Designing an antibody against a bacterial S24/S26 peptidase

The target is a bacterial protein of the peptidase S24/S26A/S26B/S26C group, possibly a single domain of it. The binding site combines strands rich in hydrophobic side chains with loops carrying polar and charged ones.

Target sequence: MATVTFDPDCSMDLNLELIKRPASTFFMRAAGTSMTGAGIYPEDILIVDRSLEATDRKVIIAIVNGELTVKRLRLKDGRAFLVAENEGYPPIEITGHMEFAVWGVVTYVVHSV

The binder is an antibody Fv, starting from: VH: QVQLVQSGAEVKKPGSSVKVSCKASGGTIRFALISWVRQAPGQGLEWMGWILAIAGKTNYAQKFQGRVIITADESSNTAYMELNSLKSEDTAVYYCAKEEPIPSPTPRTIIILTYGIWGQGTMVTVSS VL: DIVLTQTPLSLPVSLGDQASISCRSSQSLLHSNGNNYLHWYLQKPGQSPKLLIYKASNRASGVPDRFSGSGSGTDFTLKISRVEAEDLGVYFCSQIGYGLQMTFGAGTKLELK

Here is the predicted structure of the unmutated complex.
Amino acid sequence: MATVTFDPDCSMDLNLELIKRPASTFFMRAAGTSMTGAGIYPEDILIVDRSLEATDRKVIIAIVNGELTVKRLRLKDGRAFLVAENEGYPPIEITGHMEFAVWGVVTYVVHSV
Amino acid sequence: QVQLVQSGAEVKKPGSSVKVSCKASGGTIRFALISWVRQAPGQGLEWMGWILAIAGKTNYAQKFQGRVIITADESSNTAYMELNSLKSEDTAVYYCAKEEPIPSPTPRTIIILTYGIWGQGTMVTVSS
Amino acid sequence: DIVLTQTPLSLPVSLGDQASISCRSSQSLLHSNGNNYLHWYLQKPGQSPKLLIYKASNRASGVPDRFSGSGSGTDFTLKISRVEAEDLGVYFCSQIGYGLQMTFGAGTKLELK
């Protein structure tokens, strides 16, 4: 049986807690299944902050060849990869000749149950 | 190569409005911030606001809040800036500028917001 | 709000001189990733501004190596090792705030004596 307990902070304003920089924060709706292993499902709302620079293991919105995609950024041994969180999607190594940009960093996922 | 071409010079009377266009070629405006910046004669650069077309979101400098309207038309790849209730101190060259990702020279390809592409400027003269 | 203060506002030079332009920020521009997000633009007479230096010290494409940027935190410097006629114009430092707004210094006019 799953148990629950009260969080003494449960009356907090979610906008104040989740949206630190409102003018640089954008909401996107996830599509597809490439990130289900990270708990991101189709129709989820992604909270994206464009004022943040991405670091290793961040989930990002990336521009790849003129299209937006959501992936996990992996930085290892001076190499960078875009990793789906689903076994059916191979990782993409970022090379210096690719058309690639970080568009923003995903800070939260809002999943409706 | 991305280029921004702006509409031609305009002469306006006080109290009227102006709408300046900024058409992009060689790349889409859809994912990028487009800022509007003005420069009065002999003065520095003054940021007015930006639009992000894909999000339908704008951000205006407080000085221009209520007088400026920035829009975009993705189908024509064109941004617009409309300035209402014109005064003589609005006489300036108006520039559009597009953010561009600048690829890192290292394998880390984290890209910083810069405005590397600018339109040619549009002179707006407000006189009676 | 971040204020960028440029000195000098006017810099008369002879061709071949070394030139040095300062930009001071009211708040640190050093990011946790070790980068300084201060940019330099050159506006030649009758032209729109053009990006010259990004992230304090990186030359934009096509910018000659006589231009160098340095500094960290709140104090930044642009140097031109040997001024040429095509370098004349107004130099602006710039940064992008948390609302993704552009902030400009007042400009430094590089002009012949």
């Amino acid at each position: 049986m799953a148990t629950v307990t009260f969080d003494p902070d449960c009356s907090m304003d979610l906008n104040l807690e989740l949206i630190k920089r409102p003018a640089s924060t954008f909401f996107m709706r996830a599509a597809g299944t490439s990130m289900t292993g990270a708990g991101i499902y189709p129709e989820d709302i992604l909270i994206v902050d464009r004022s943040l620079e991405a670091t290793d293991r961040k989930v990002i919105i990336a521009i790849v060849n003129g299209e937006l995609t959501v992936k996990r950024l992996r930085l290892k041994d001076g190499r960078a990869f875009l990793v789906a969180e689903n076994e059916g999607y191979p990782p993409i190594e970022i090379t210096g000749h690719m058309e690639f940009a970080v568009w923003g960093v995903v800070t939260y996922v809002v999943h409706s149950v | 190569q991305v280029q921004l071409v702006q509409s031609g010079a305009e002469v306006k009377k006080p109290g009227s409005s102006v709408k300046v266009s900024c058409k992009a070629s060689g790349g889409t405006i859809r994912f990028a911030l487009i800022s509007w910046v003005r420069q009065a004669p002999g003065q520095g650069l003054e940021w007015m606001g930006w639009i992000l077309a894909i999000a339908g979101k704008t951000n205006y400098a407080q000085k221009f809040q209520g007088r400026v309207i920035i829009t975009a038309d993705e189908s024509s790849n064109t941004a617009y800036m409309e300035l209402n209730s014109l005064k003589s101190e609005d006489t300036a060259v108006y520039y559009c500028a597009k953010e561009e990702p600048i690829p890192s020279p290292t394998p880390r390809t984290i890209i910083i917001l810069t405005y590397g592409i600018w339109g040619q400027g549009t002179m707006v003269t407000v006189s009676s | 709000d971040i204020v960028l203060t440029q000195t000098p506002l006017s810099l008369p030079v002879s061709l071949g001189d070394q030139a040095s332009i300062s930009c001071r920020s009211s708040q640190s521009l050093l990011h946790s990733n070790g980068n300084n997000y201060l940019h330099w633009y050159l506006q030649k007479p009758g032209q729109s501004p053009k990006l010259l230096i990004y992230k304090a010290s990186n030359r934009a494409s096509g910018v000659p190596d006589r231009f160098s940027g340095s500094g960290s935190g709140t104090d930044f410097t642009l140097k031109i090792s040997r001024v040429e006629a095509e370098d004349l114009g107004v130099y602006f430092c710039s940064q992008i705030g948390y609302g993704l707004q552009m902030t400009f210094g007042a400009g430094t006019k590089l002009e012949l004596k």

Binder residues are marked HC (heavy chain) or LC (light chain) and numbered sequentially along each chain; unmarked residues are the target's. Every structure and binding outcome here comes from computer prediction, not measurement. Each step is compared with the parent sequence, the best design so far.

At the outset, HC F31 lies against I63, G66 and L68, while CDR-H2 gathers around F26. HC E99 forms a salt bridge with R50, and the light chain meets R21, S24 and E53.

What does LC H31R do, given that this CDR-L1 histidine has no steady contact with the target?

Result: The predicted effect is neutral, and the parent sequence stays. The arginine hydrogen-bonds to the backbone of S51, but that bond brings no evident advantage here.

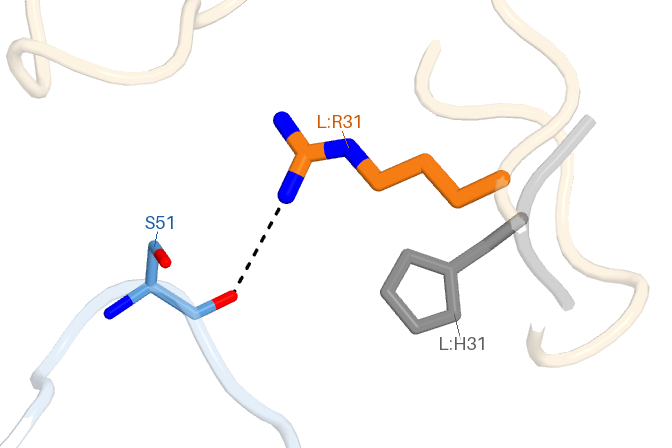
LC H31R beside target S51, with the old binder overlaid on the new pose, the old side chain gray, the new one orange and the target blue. The close-ups each come from a single predicted structure, whose polar contacts are dashed; the discussion ignores those that don't recur across predictions.

How does HC F31Y/I110V fare? HC F31 touches I63, G66 and L68 and makes a backbone hydrogen bond to W103, while HC I110, in CDR-H3, rests on E53.

Result: The pair is predicted to be harmless but is not adopted. The tyrosine keeps I63, L68 and the W103 bond, and hydrogen-bonds to the backbone of G66. The valine touches E53 and A54. Both substitutions are conservative, which may explain the unchanged outcome.

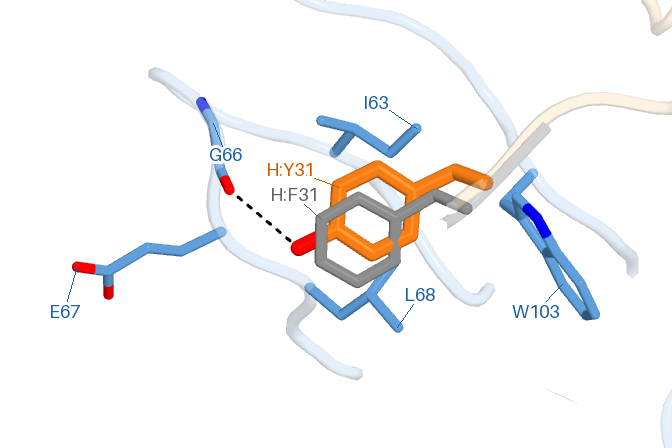
HC F31Y among target I63, G66, L68 and W103.

What happens with HC K57I/N59V? In CDR-H2, HC K57 hydrogen-bonds to the backbone of T25 and leans on F26, and HC N59 only grazes A23.

Result: This design is predicted to bind far worse and is dropped. No reliable pose emerges. Neither new side chain can hydrogen-bond, so losing the link to T25 is a plausible cause, though the two mutations cannot be separated.

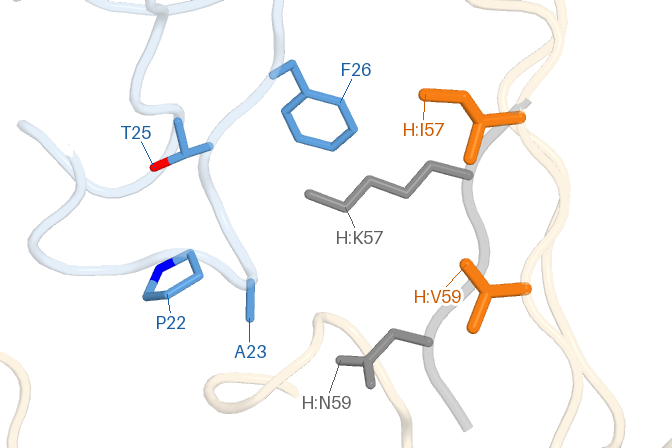
HC K57I/N59V near target P22, A23, T25 and F26.

And HC F31Y/LC N33G? The phenylalanine again starts against I63, G66, L68 and W103, while LC N33, in CDR-L1, just brushes E53.

Result: The combination is predicted to improve binding and becomes the parent sequence. The tyrosine holds I63, L68 and the W103 bond, the glycine still only brushes E53, and HC T109 loses contact with F100. These contacts do not explain the gain. Glycine may let the loop settle more comfortably, but neither mutation is tested alone.

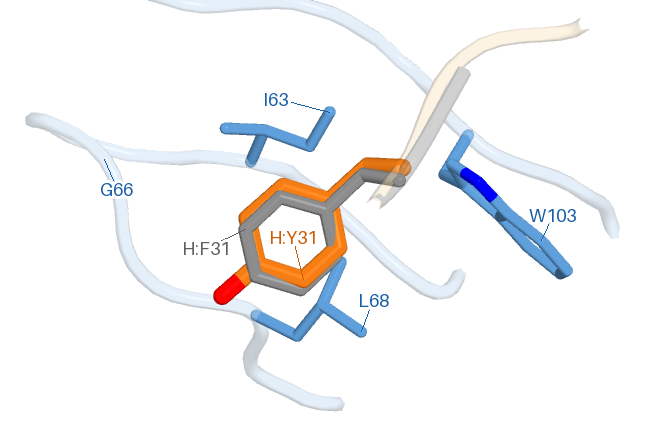
HC F31Y with target I63, G66, L68 and W103.

What follows from HC E99Q, at the CDR-H3 glutamate that forms the salt bridge with R50?

Result: The predicted effect is strongly negative, and the mutation is discarded. The binder no longer finds a dependable pose. Glutamine is about the size of glutamate but uncharged, which suggests that pairing a negative charge with R50 anchors the interface.

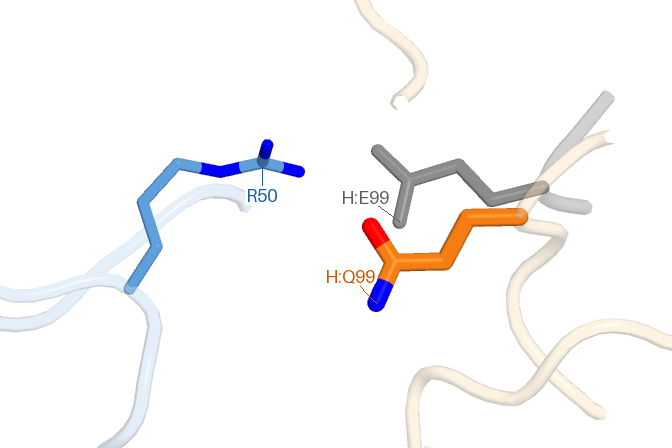
HC E99Q beside target R50.

How does LC H31R behave in the current parent sequence, where the histidine lightly touches S51?

Result: This time it outperforms in silico and is carried forward. The arginine bonds to the S51 backbone as before and now also lies against E53, an acidic neighbor that suits its positive charge. HC K57 gains contact with A23. The difference from the earlier attempt probably reflects the background, perhaps the nearby LC G33.

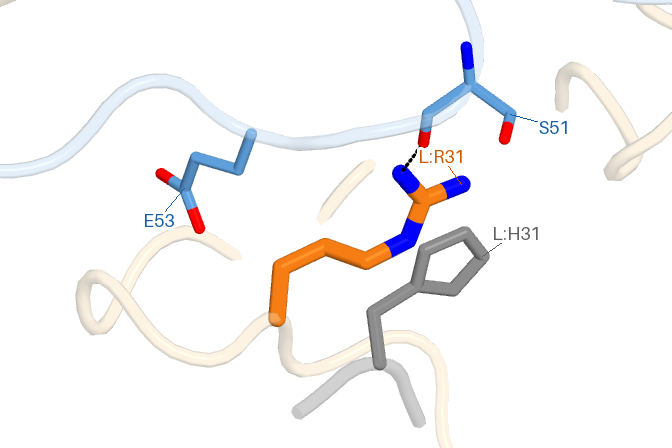
LC H31R with target S51 and E53.

What about HC L52I, which swaps a CDR-H2 leucine nestled against F26 and W103 for its isomer?

Result: The mutation is predicted to impair binding, so leucine stays. Isoleucine keeps both aromatic partners and adds R50, but CDR-H3 suffers: HC I111 loses its backbone hydrogen bond with V102, and HC L113 leaves I63 and A101. Branching closer to the backbone may shift the fit enough to disturb this version of the loop.

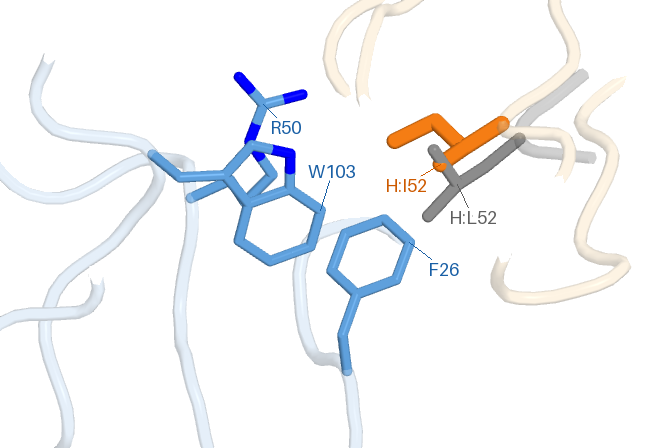
HC L52I among target F26, R50 and W103.

What comes of HC I110V/I111S/LC A60L? HC I110 now sits on L73 and L75. HC I111 touches F100 and A101 and shares a backbone hydrogen bond with V102. LC A60, in CDR-L2, has no consistent target contact.

Result: The trio is predicted to bind better and becomes the parent sequence. The valine only skims F100 and V102, the serine hydrogen-bonds to the F100 backbone while touching A101, and the leucine makes no steady contact. Smaller side chains may seat CDR-H3 better along this strand, but the credit belongs to the group.

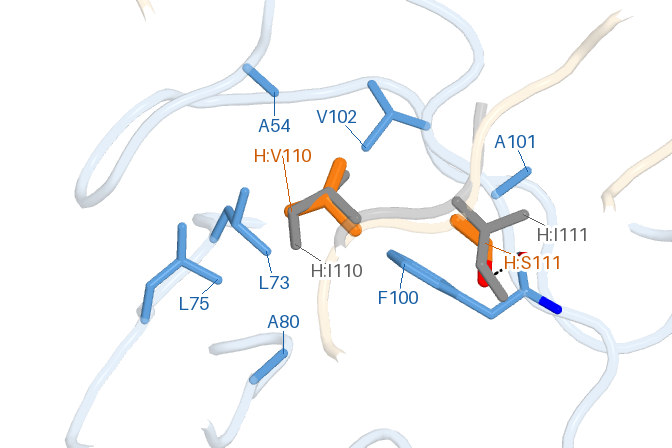
HC I110V/I111S near target L73, L75, F100, A101 and V102.

How does LC Y37F turn out, removing the hydroxyl from a CDR-L1 tyrosine that rests against E53?

Result: It performs about equally in silico and is not kept. Phenylalanine preserves the E53 contact, and HC Y31 picks up I63. The tyrosine hydrogen-bonded to E53 in the starting design but not in this parent sequence, so its hydroxyl appears dispensable.

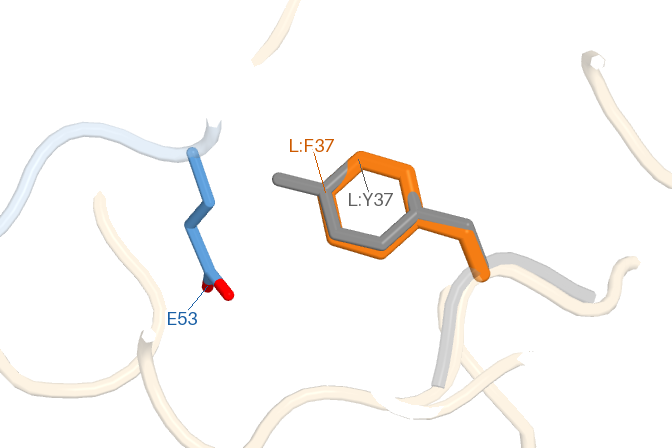
LC Y37F beside target E53.

And the same swap in CDR-H3, HC Y115F, where the tyrosine has no steady target contact?

Result: The design underperforms in silico and is set aside. The phenylalanine also makes no steady contact, yet the pose shifts. HC P107 gains L75 and A80, and LC G34 gains a backbone bond to E53, while LC Y98 loses its backbone bond to S24 and LC L100 leaves R50. The hydroxyl may support the antibody's own structure, acting on the interface indirectly.

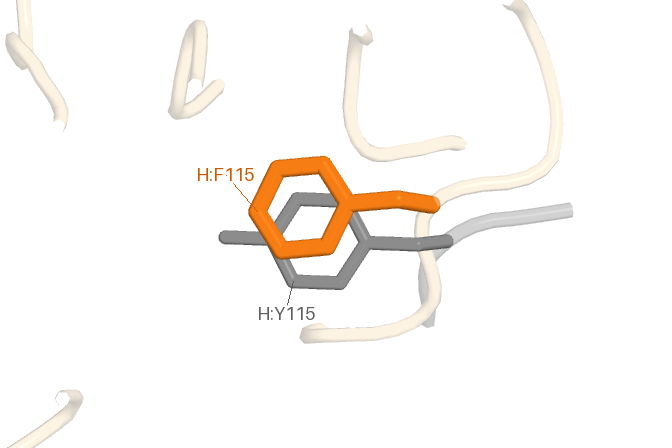
HC Y115F, with no target residue close enough to be drawn.

What does HC Y31R do? In the parent sequence, this CDR-H1 tyrosine touches G66 and L68, hydrogen-bonds to the G66 backbone and bonds to W103 through its own backbone.

Result: The predicted effect is neutral, and tyrosine remains. Arginine reproduces all these contacts. Its long stem and polar tip apparently substitute for the ring and hydroxyl.

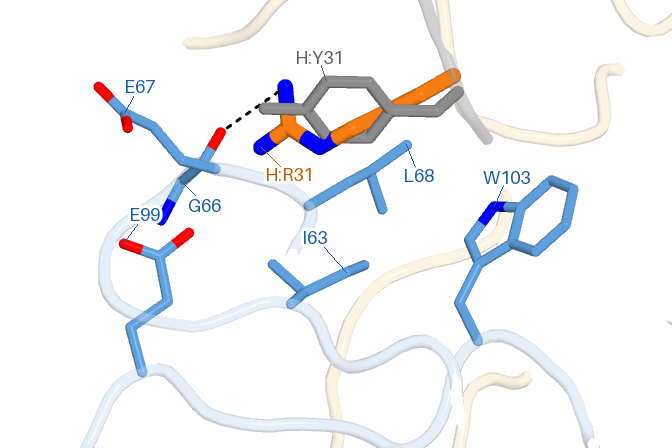
HC Y31R among target I63, G66, E67, L68 and W103.

Where does HC L52I/S104E/P105I lead? HC L52 lies on F26 and W103, while the two CDR-H3 residues have no consistent target contact.

Result: The set is predicted to bind about as well, leaving the parent sequence in place. HC I52 keeps F26 and W103, HC E104 makes no steady contact, and HC I105 grazes I94. HC Y31 gains I63, and HC K57 bonds to the A23 backbone. The earlier cost of HC L52I may be offset by its companions, or absent with the altered CDR-H3.

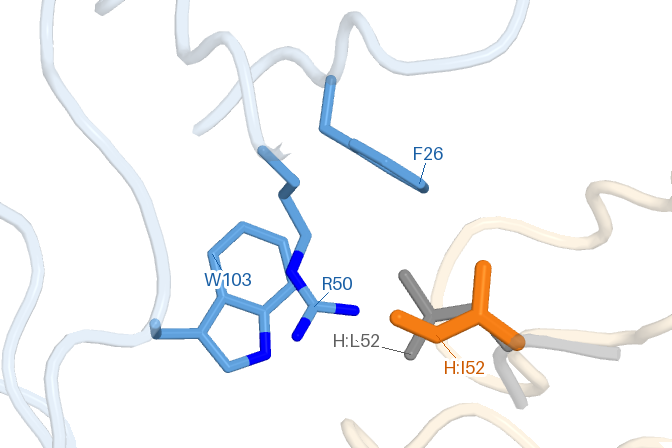
HC L52I with target F26, R50 and W103.

What is the effect of HC L33N/LC Y98F? HC L33, in CDR-H1, only brushes R50. LC Y98, in CDR-L3, lies against R21 and makes a backbone hydrogen bond to S24.

Result: The pair is predicted to be harmless and is not adopted. The asparagine hydrogen-bonds to R50, and the phenylalanine keeps both of the tyrosine's contacts. HC Y31 gains I63 and HC R108 gains G78. With R50 already paired to HC E99, another polar partner may add little.

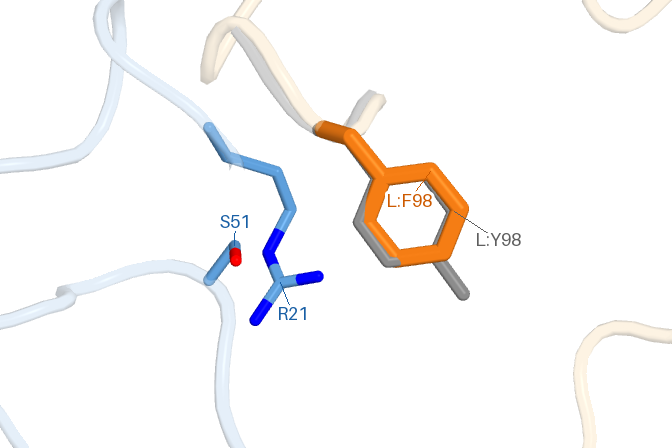
LC Y98F near target R21 and S51.

How does HC S111E fare, replacing the serine that bonds to the F100 backbone and touches A101?

Result: Predicted binding is essentially unchanged, and serine stays. Glutamate gives up those contacts but makes the backbone bond with V102 that isoleucine once made. This position seems able to hold the strand in more than one way.

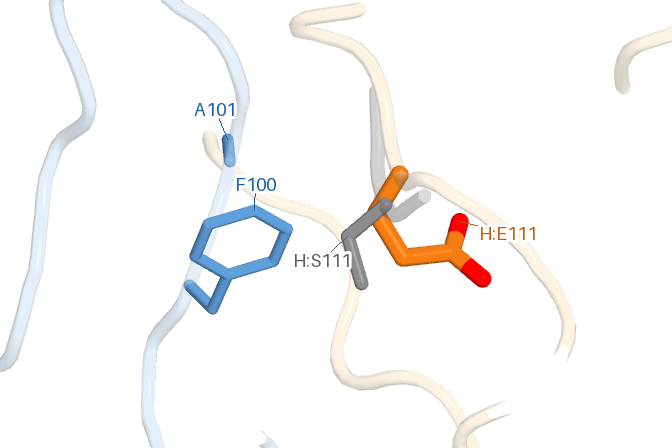
HC S111E beside target F100 and A101.

The best design carries HC F31Y/I110V/I111S and LC H31R/N33G/A60L. It is predicted to bind far better than the starting design, with moderate confidence in the modelled interface.

Final sequence: VH: QVQLVQSGAEVKKPGSSVKVSCKASGGTIRYALISWVRQAPGQGLEWMGWILAIAGKTNYAQKFQGRVIITADESSNTAYMELNSLKSEDTAVYYCAKEEPIPSPTPRTVSILTYGIWGQGTMVTVSS VL: DIVLTQTPLSLPVSLGDQASISCRSSQSLLRSGGNNYLHWYLQKPGQSPKLLIYKASNRLSGVPDRFSGSGSGTDFTLKISRVEAEDLGVYFCSQIGYGLQMTFGAGTKLELK

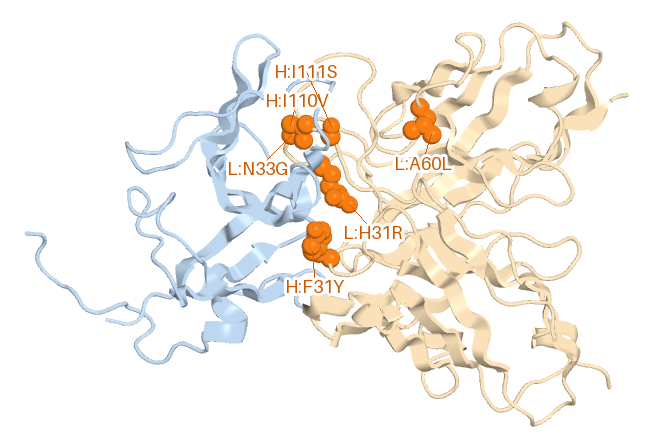
The whole final complex, with the target pale blue, the binder pale orange and side chains that differ from the start as orange spheres.

What does this target want from a binder? The predictions favor a negative charge at HC 99 facing R50, and hydrophobic cover for F26 and W103 from HC W50, L52, A55 and L113, with leucine the safer choice at HC 52. They favor keeping HC K57, which bonds to the backbone of P22 and T25. HC 31 accepts tyrosine or arginine beside G66 and L68, and HC 111 accepts serine or glutamate along the F100 to V102 strand.

On the light chain, the predictions favor LC R31 at S51 and E53, in a background that includes LC G33. Either tyrosine or phenylalanine serves at LC 37 and LC 98, while LC L100 covers S24, F26, R50 and S51. The changes to avoid are neutralizing HC E99, making HC 57 and HC 59 hydrophobic together, and removing the hydroxyl of HC Y115, even though it has no steady contact with the target.